Substitutions in an antibody Fv designed against OsmC

The target was the osmotically inducible protein OsmC from Bacteroidota: MITAIIGKEKYRTELLTGEHQLLADEQEEVGGKDVGPGPGEYLLMALASCTAITLRMYADRKEWPVEKIRVEINSEKVDNTTIFHRHIYIEGTVDETQRGRLLQIANACPVHKVLTNPIEIKTELR

The starting Fv, numbered sequentially along each chain: VH: EVQLVESGGGLVQPGGSLRLSCVASGLTVSNKTMSWVRQAPGKGLEWVSAIIKFVDTTYYSDSVKGRFTISRDSSMNTLYLQMDSLRVEDTAVYFCARLRGIRSGYFGSRTLFLDYWGQGTLVTVSS VL: QSVVTQPPSVSAAPGQKVTISCSGGSFDSNSYGVSWYQQLPGTAPKLLIYDNSKRASGIPDRFSGSKSGTSATLDITGLQTGDEADYYCGTSLTSRPSLVFGGGTKLTVL

Predicted structure:
Amino acid sequence: MITAIIGKEKYRTELLTGEHQLLADEQEEVGGKDVGPGPGEYLLMALASCTAITLRMYADRKEWPVEKIRVEINSEKVDNTTIFHRHIYIEGTVDETQRGRLLQIANACPVHKVLTNPIEIKTELR
Amino acid sequence: EVQLVESGGGLVQPGGSLRLSCVASGLTVSNKTMSWVRQAPGKGLEWVSAIIKFVDTTYYSDSVKGRFTISRDSSMNTLYLQMDSLRVEDTAVYFCARLRGIRSGYFGSRTLFLDYWGQGTLVTVSS
Amino acid sequence: QSVVTQPPSVSAAPGQKVTISCSGGSFDSNSYGVSWYQQLPGTAPKLLIYDNSKRASGIPDRFSGSKSGTSATLDITGLQTGDEADYYCGTSLTSRPSLVFGGGTKLTVL
């Protein structure tokens, strides 16, 4: 269960995962205090971290000499489509075939799959 | 009404140390991301260091990493730059400034800029 | 480590328009925004423009900024002798709280 709790204070939001606690907020330009990332930043961080972790696990399982993985994501809106531009930087001695395989693995990460398939959100007010 | 006043510059020999201070009024240094920027004589601006608002996470340019330490004292509302193992190439006017980040759009990247600047303090490293 | 490039100097007559460019490998439609700073002789830098085109408080509208493709520009219209200064662009190349500045452009008003 993921829980977000916001009181009257603009717009500090507690995010709870059982054992972990994080903060979200909005920027001062829209009335927040910027004490944590915005909700959109959290979505991009989910994709970036999923990508980086999946590639790390794959490279380790293959025993490929990958030292660091850096994932950068920005976004662009074209008409009604939101485009996430994901750039992956691999430090290590890997050849072109290995790089092509890492790209395929990045596209198969769980968060990528969720974001590229239909999502249904069922809402109740209690 | 925001004022940032640097002090502590002066003449120092290579290998020496110096501590710069930046006293703030009209803003609270613990609640703002603060930065040092330097300018060698006749040269351009170079970002040196930053300390993150609310927490004490610090960042440094490669040119000063391991030699300089940024810190702050909330009770004195003062930002510091401790400079050790000084080199001739560290000769510059040192400015303190507030670093700000804003995001355009819901998923945009944060754009960084320096909106308030002090007048600078000169550090000369020479034999 | 990336280089942000500005022309070393530009000049124009009073009342004219000048354009100062700023370019680097990280300037695309989805990269970090650009800020512009004015440094009058013997003074500290002052923020003119942030987030590509937004004016800082108190900056007249004859200063304007834009970003397109791999470059950004600062336009100054109605040039005055008091505009003679060094102009710097700045941007971030990573998500760390750091800035990279261009080499600066000296504006001479002739």

All structures and binding effects described here were predicted by computation, and none is an experimental finding.

1. Heavy-chain R103H+R110V sharply reduced predicted binding. In the parent sequence, these CDR-H3 arginines formed salt bridges with acidic target residues, R103 with E26 and E41, and R110 with D34 and E41. The mutant could not be placed reliably on the target, probably because neither replacement offered arginine's reach or dependable positive charge.

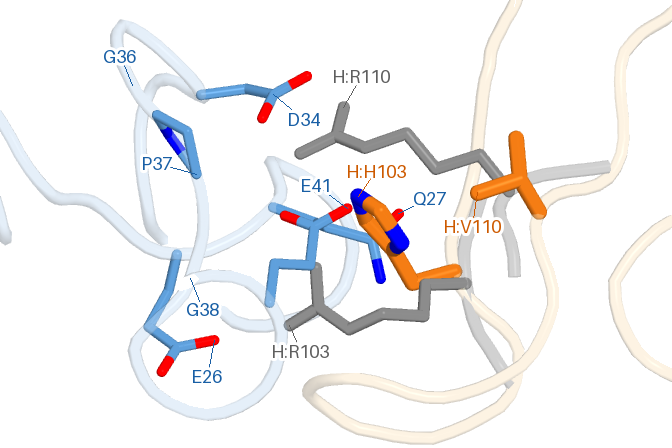
Heavy-chain R103H+R110V overlaid on the parent pose near target E26, D34 and E41, with old side chains gray, new ones orange and target residues blue. In every panel, a dashed line is a polar contact in that particular model; the discussion ignores those that don't recur across predictions.

2. With heavy-chain F54Y+R103V+Y106T, predicted binding fell steeply. F54 in CDR-H2 had rested against target V35, and Y106 in CDR-H3 against target P39 and G40. No credible complex emerged. Removing the R103 charge and the Y106 ring were both plausible causes.

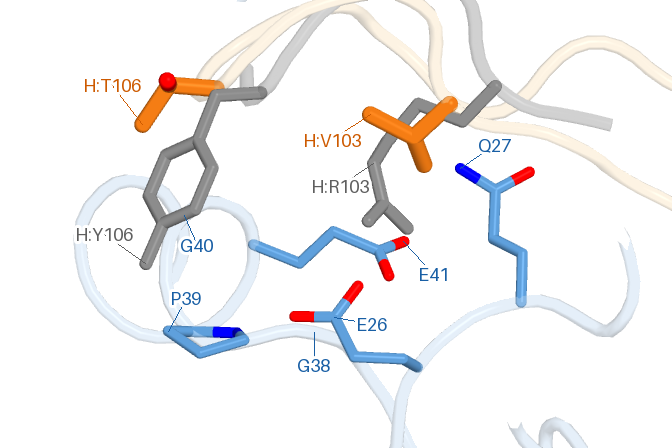
Heavy-chain R103V+Y106T near target E26, Q27, P39, G40 and E41.

3. Heavy-chain F54I+I102V with light-chain N30L left predicted binding essentially unchanged. I54 only grazed target V35, and V102 in CDR-H3 lost the close packing on target E29. In CDR-L1, L30 gave up a backbone hydrogen bond with target N74. These contacts seemed dispensable in this setting, and the parent sequence was retained.

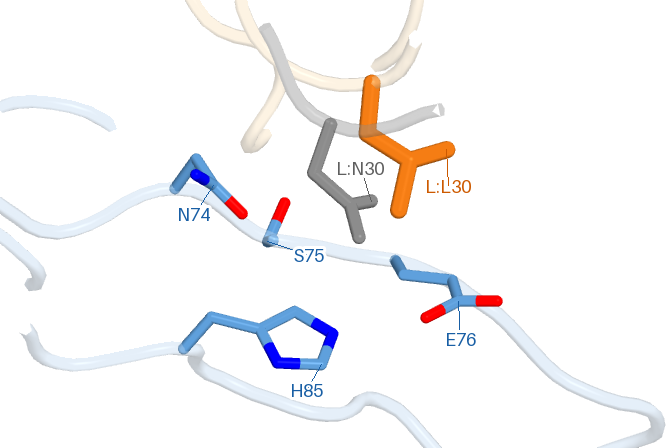
Light-chain N30L beside target N74, S75, E76 and H85.

4. Heavy-chain R100H+I102F, both in CDR-H3, improved predicted binding. H100 replaced a salt bridge to target E29 with a hydrogen bond, while F102 packed on E29 as isoleucine had. Nearby, heavy-chain R98 gained a salt bridge with target E28. The pair may have fitted this acidic loop better, although their contributions could not be separated. This mutant became the parent sequence.

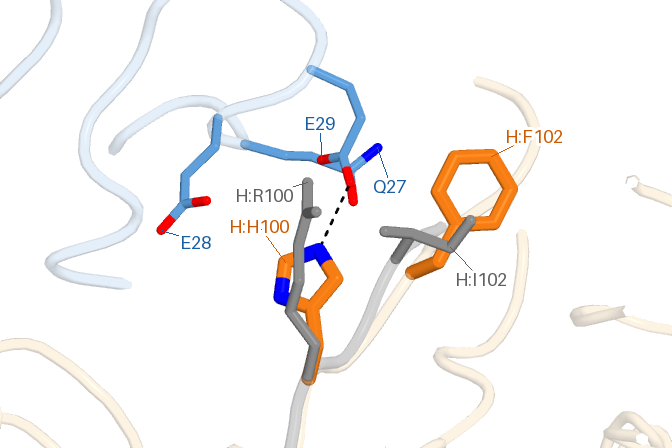
Heavy-chain R100H+I102F beside target Q27, E28 and E29.

5. For heavy-chain F107V+G108S, predicted binding was greatly reduced. F107 in CDR-H3 had filled a nonpolar patch formed by target G40, L43, L44 and F84, whereas G108 had made no lasting contact. The mutant's position was uncertain. Short, β-branched valine may have been unable to reach into the patch.

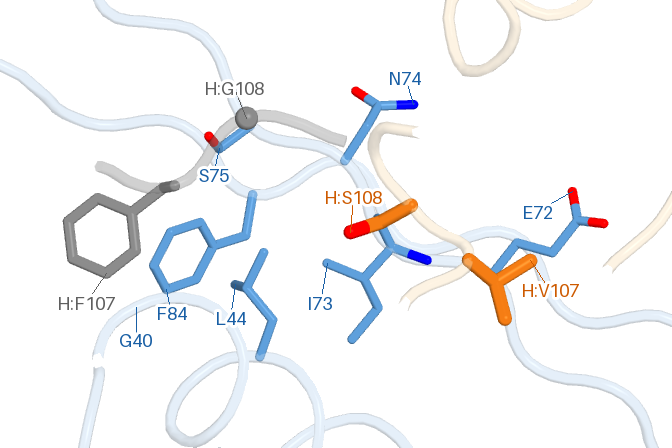
Heavy-chain F107V+G108S overlaid on the parent pose near target G40, L44, S75 and F84.

6. Heavy-chain F107L+G108K with light-chain S31G yielded improved predicted binding. L107 still packed on target G40, L43 and F84, and both L107 and K108 made backbone hydrogen bonds with target S75. G31 lost serine's hydrogen bond to target N74, but heavy-chain S109 now bonded to N74, and light-chain Y32 to target E72. This polar network along the target strand probably outweighed the losses. All three substitutions were carried forward.

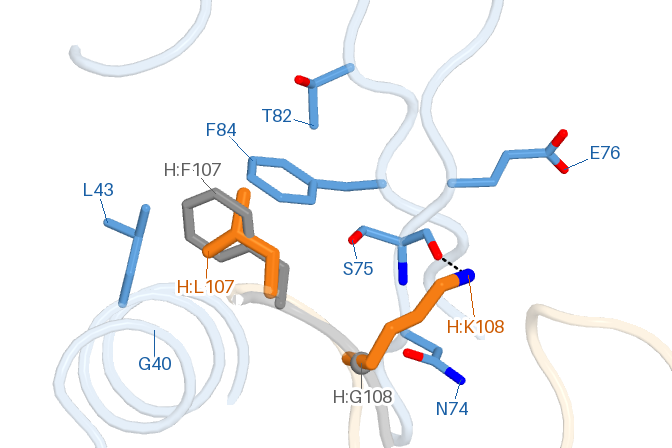
Heavy-chain F107L+G108K among target G40, L43, N74, S75 and F84.

7. Heavy-chain S109G with light-chain S29T+Y32R caused a large reduction in predicted binding, and no pose could be trusted. S29 had only skimmed the target, but S109 and Y32 had hydrogen-bonded to target N74 and E72, respectively. Losing their hydroxyls may have loosened the hold on the strand, even though arginine could in principle pair with E72.

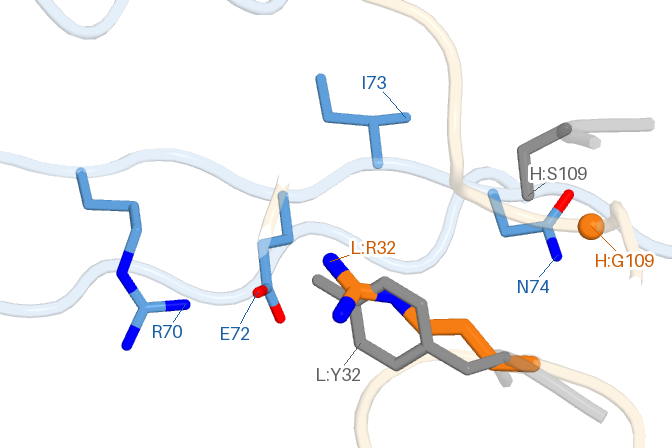
Heavy-chain S109G and light-chain Y32R overlaid on the parent pose near target R70, E72, I73 and N74.

8. When heavy-chain R103L+S109T was combined with light-chain G31Q, predicted binding dropped markedly. L103 preserved the backbone hydrogen bond to target Q27 and the packing on Q27 and E41, but neither salt bridge. T109 lost both hydrogen bonds to target N74, against which Q31 now packed. The heavy-chain R98 bridge to target E28 also disappeared. Packing apparently could not replace these polar interactions.

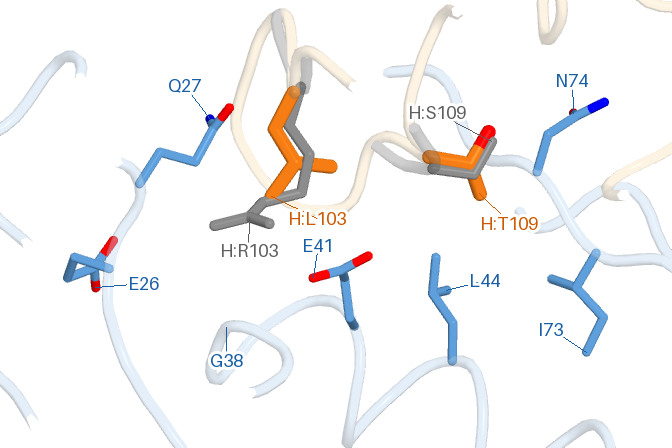
Heavy-chain R103L+S109T near target E26, Q27, E41, I73 and N74.

9. Heavy-chain F54A+Y106K+L107Y strongly reduced predicted binding. A54 no longer reached target V35, K106 scarcely met target G40 and E41, and heavy-chain K53 stopped packing on target D34. Y107 kept leucine's contacts and added target L44, so the missing rings at 54 and 106 were the likelier explanation.

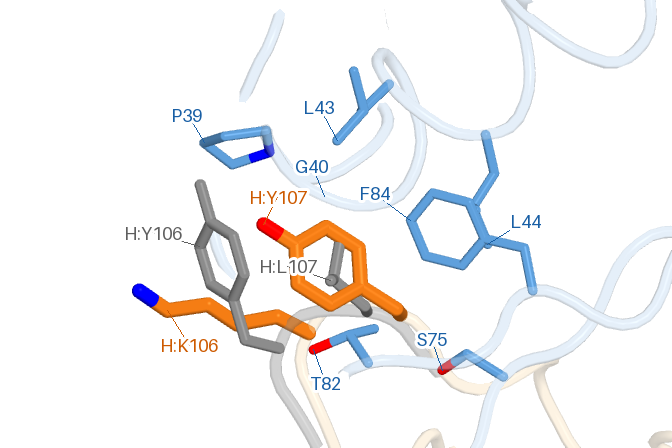
Heavy-chain L107Y+Y106K against target P39, G40, L43, L44 and F84.

10. After heavy-chain T57I with light-chain S29T, predicted binding was reduced. Position 57 in CDR-H2 made no stable target contact with either side chain, and position 29 merely shifted its glancing contact from target N74–E76 to H87. Heavy-chain K53 lost its packing on target D34, which hinted at an indirect effect on CDR-H2.

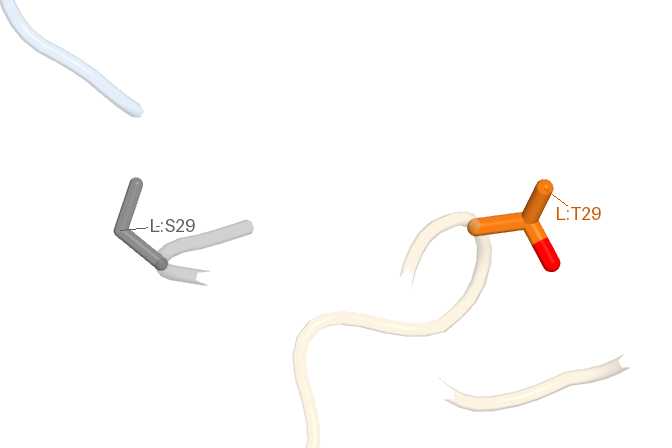
Light-chain S29T with the parent overlaid on the mutant pose, and no target residue close enough to be drawn.

11. Heavy-chain F54V+F102D+R103F lowered predicted binding substantially and gave no dependable complex. Besides shrinking the side chain that had met target V35, it removed the charge paired with target E26 and E41 and put a carboxylate where F102 had lain against target E29. Repulsion from the acidic loop was a reasonable inference.

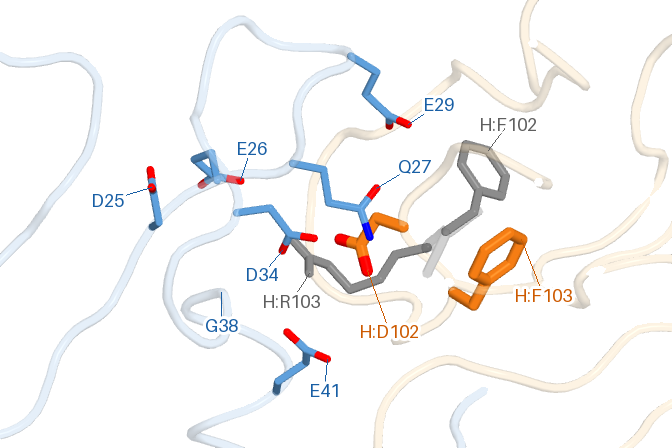
Heavy-chain R103F+F102D near target E26, Q27, E29 and E41.

12. With heavy-chain R98K+R103Y+R110D, predicted binding was again much reduced, and the pose was unresolved. Lysine conserved the charge that had paired with target E28. Tyrosine, however, could not form the R103 salt bridges, and aspartate reversed the charge facing target D34 and E41, probably turning attraction into repulsion.

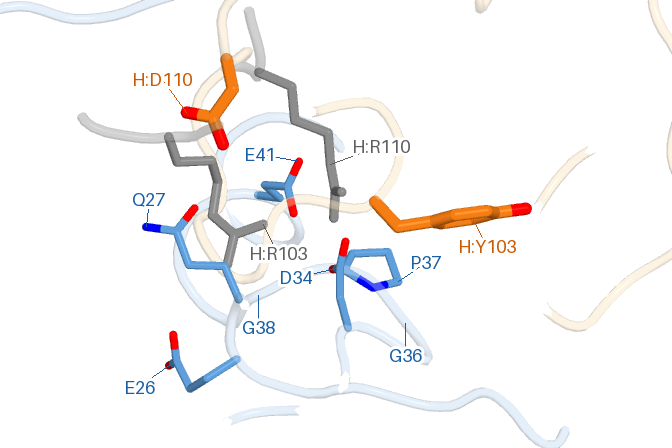
Heavy-chain R103Y+R110D overlaid on the parent pose near target E26, D34 and E41.

13. Heavy-chain F54I+F102D+S109A severely reduced predicted binding, leaving no convincing arrangement of the complex. F54I had been tolerated in mutant 3, albeit in another background. Suspicion therefore fell on the negative charge beside target E29 and the loss of the serine hydroxyl beside target N74.

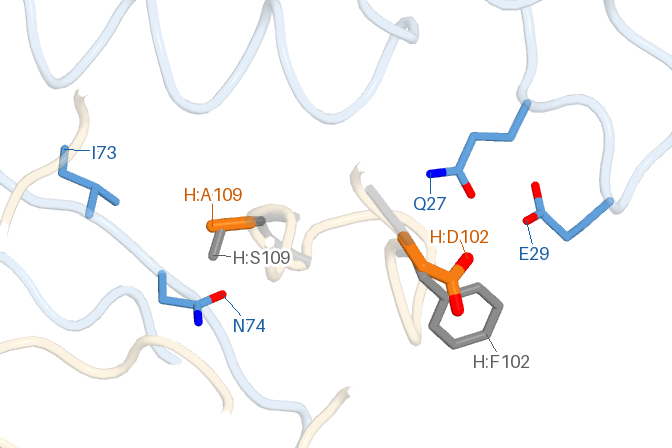
Heavy-chain S109A+F102D near target Q27, E29, I73 and N74.

14. For heavy-chain N31D+L112F with light-chain S29T, predicted binding improved. Neither position 31 in CDR-H1 nor position 112 in CDR-H3 held a steady target contact before or after, and T29 only brushed target H87, as in mutant 10. These contacts did not explain the gain. The mutant became the new parent sequence.

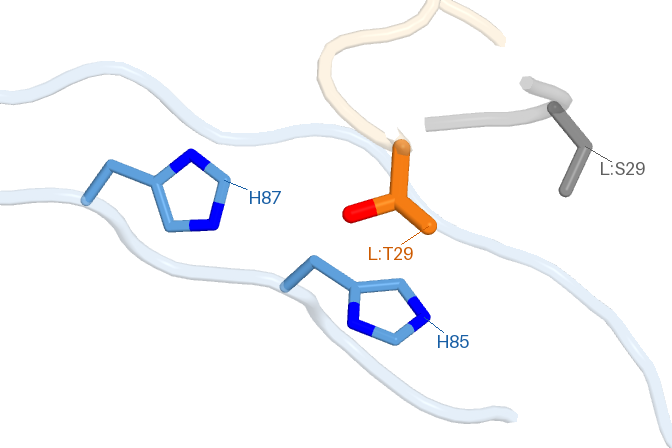
Light-chain S29T near target H85 and H87, with the parent overlaid on the mutant pose.

15. Heavy-chain K53L+F54L brought a steep reduction in predicted binding. K53 had packed on target D34 and formed a salt bridge with it, while F54 had covered target V35. Neither leucine maintained contact. Since a nonaromatic residue at 54 had been tolerated in mutant 3, the lost lysine was probably the more costly.

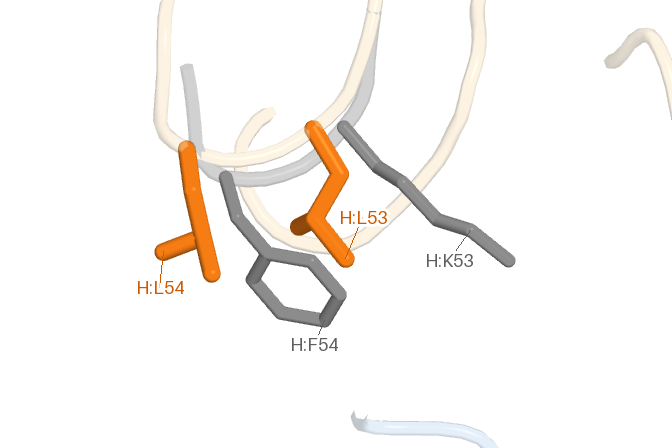
Heavy-chain F54L+K53L with the parent overlaid on the mutant pose, and no target residue close enough to be drawn.

Mutant 14 was the best design overall, with predicted binding far above that of the starting Fv and a moderately confident modelled interface. It carried heavy-chain N31D+R100H+I102F+F107L+G108K+L112F and light-chain S29T+S31G.

Its sequence was: VH: EVQLVESGGGLVQPGGSLRLSCVASGLTVSDKTMSWVRQAPGKGLEWVSAIIKFVDTTYYSDSVKGRFTISRDSSMNTLYLQMDSLRVEDTAVYFCARLHGFRSGYLKSRTFFLDYWGQGTLVTVSS VL: QSVVTQPPSVSAAPGQKVTISCSGGSFDTNGYGVSWYQQLPGTAPKLLIYDNSKRASGIPDRFSGSKSGTSATLDITGLQTGDEADYYCGTSLTSRPSLVFGGGTKLTVL

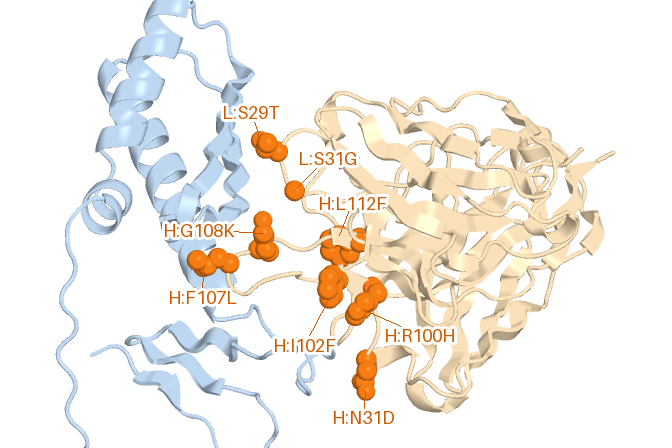
The final complex, with the target pale blue, the Fv pale orange and side chains that differ from the start shown as orange spheres.

The predictions favored positive charge against the target's acidic residues: heavy-chain R103 at E26 and E41, R110 at D34 and E41, K53 at D34, and K32 and R98 at E28. Target E29 was accommodated by a hydrogen bond from heavy-chain H100 and packing from F102. They also favored a sizeable hydrophobic residue such as leucine at heavy-chain 107, against target G40, L43 and F84, and a ring at 106, against P39 and G40. Heavy-chain 54, facing target V35, appeared more tolerant. Along the target strands, the preferred design offered hydrogen bonds from heavy-chain L107 and K108 to S75, heavy-chain S109 to N74, light-chain Y32 to E72, and light-chain N30 to H87.

Every mutant changed several residues, so individual roles remained inferences. With that limit, the predictions argued against replacing heavy-chain K53, R103, S109 or R110, shrinking 106, shortening 107 to valine, or placing an acidic side chain at 102 or 110.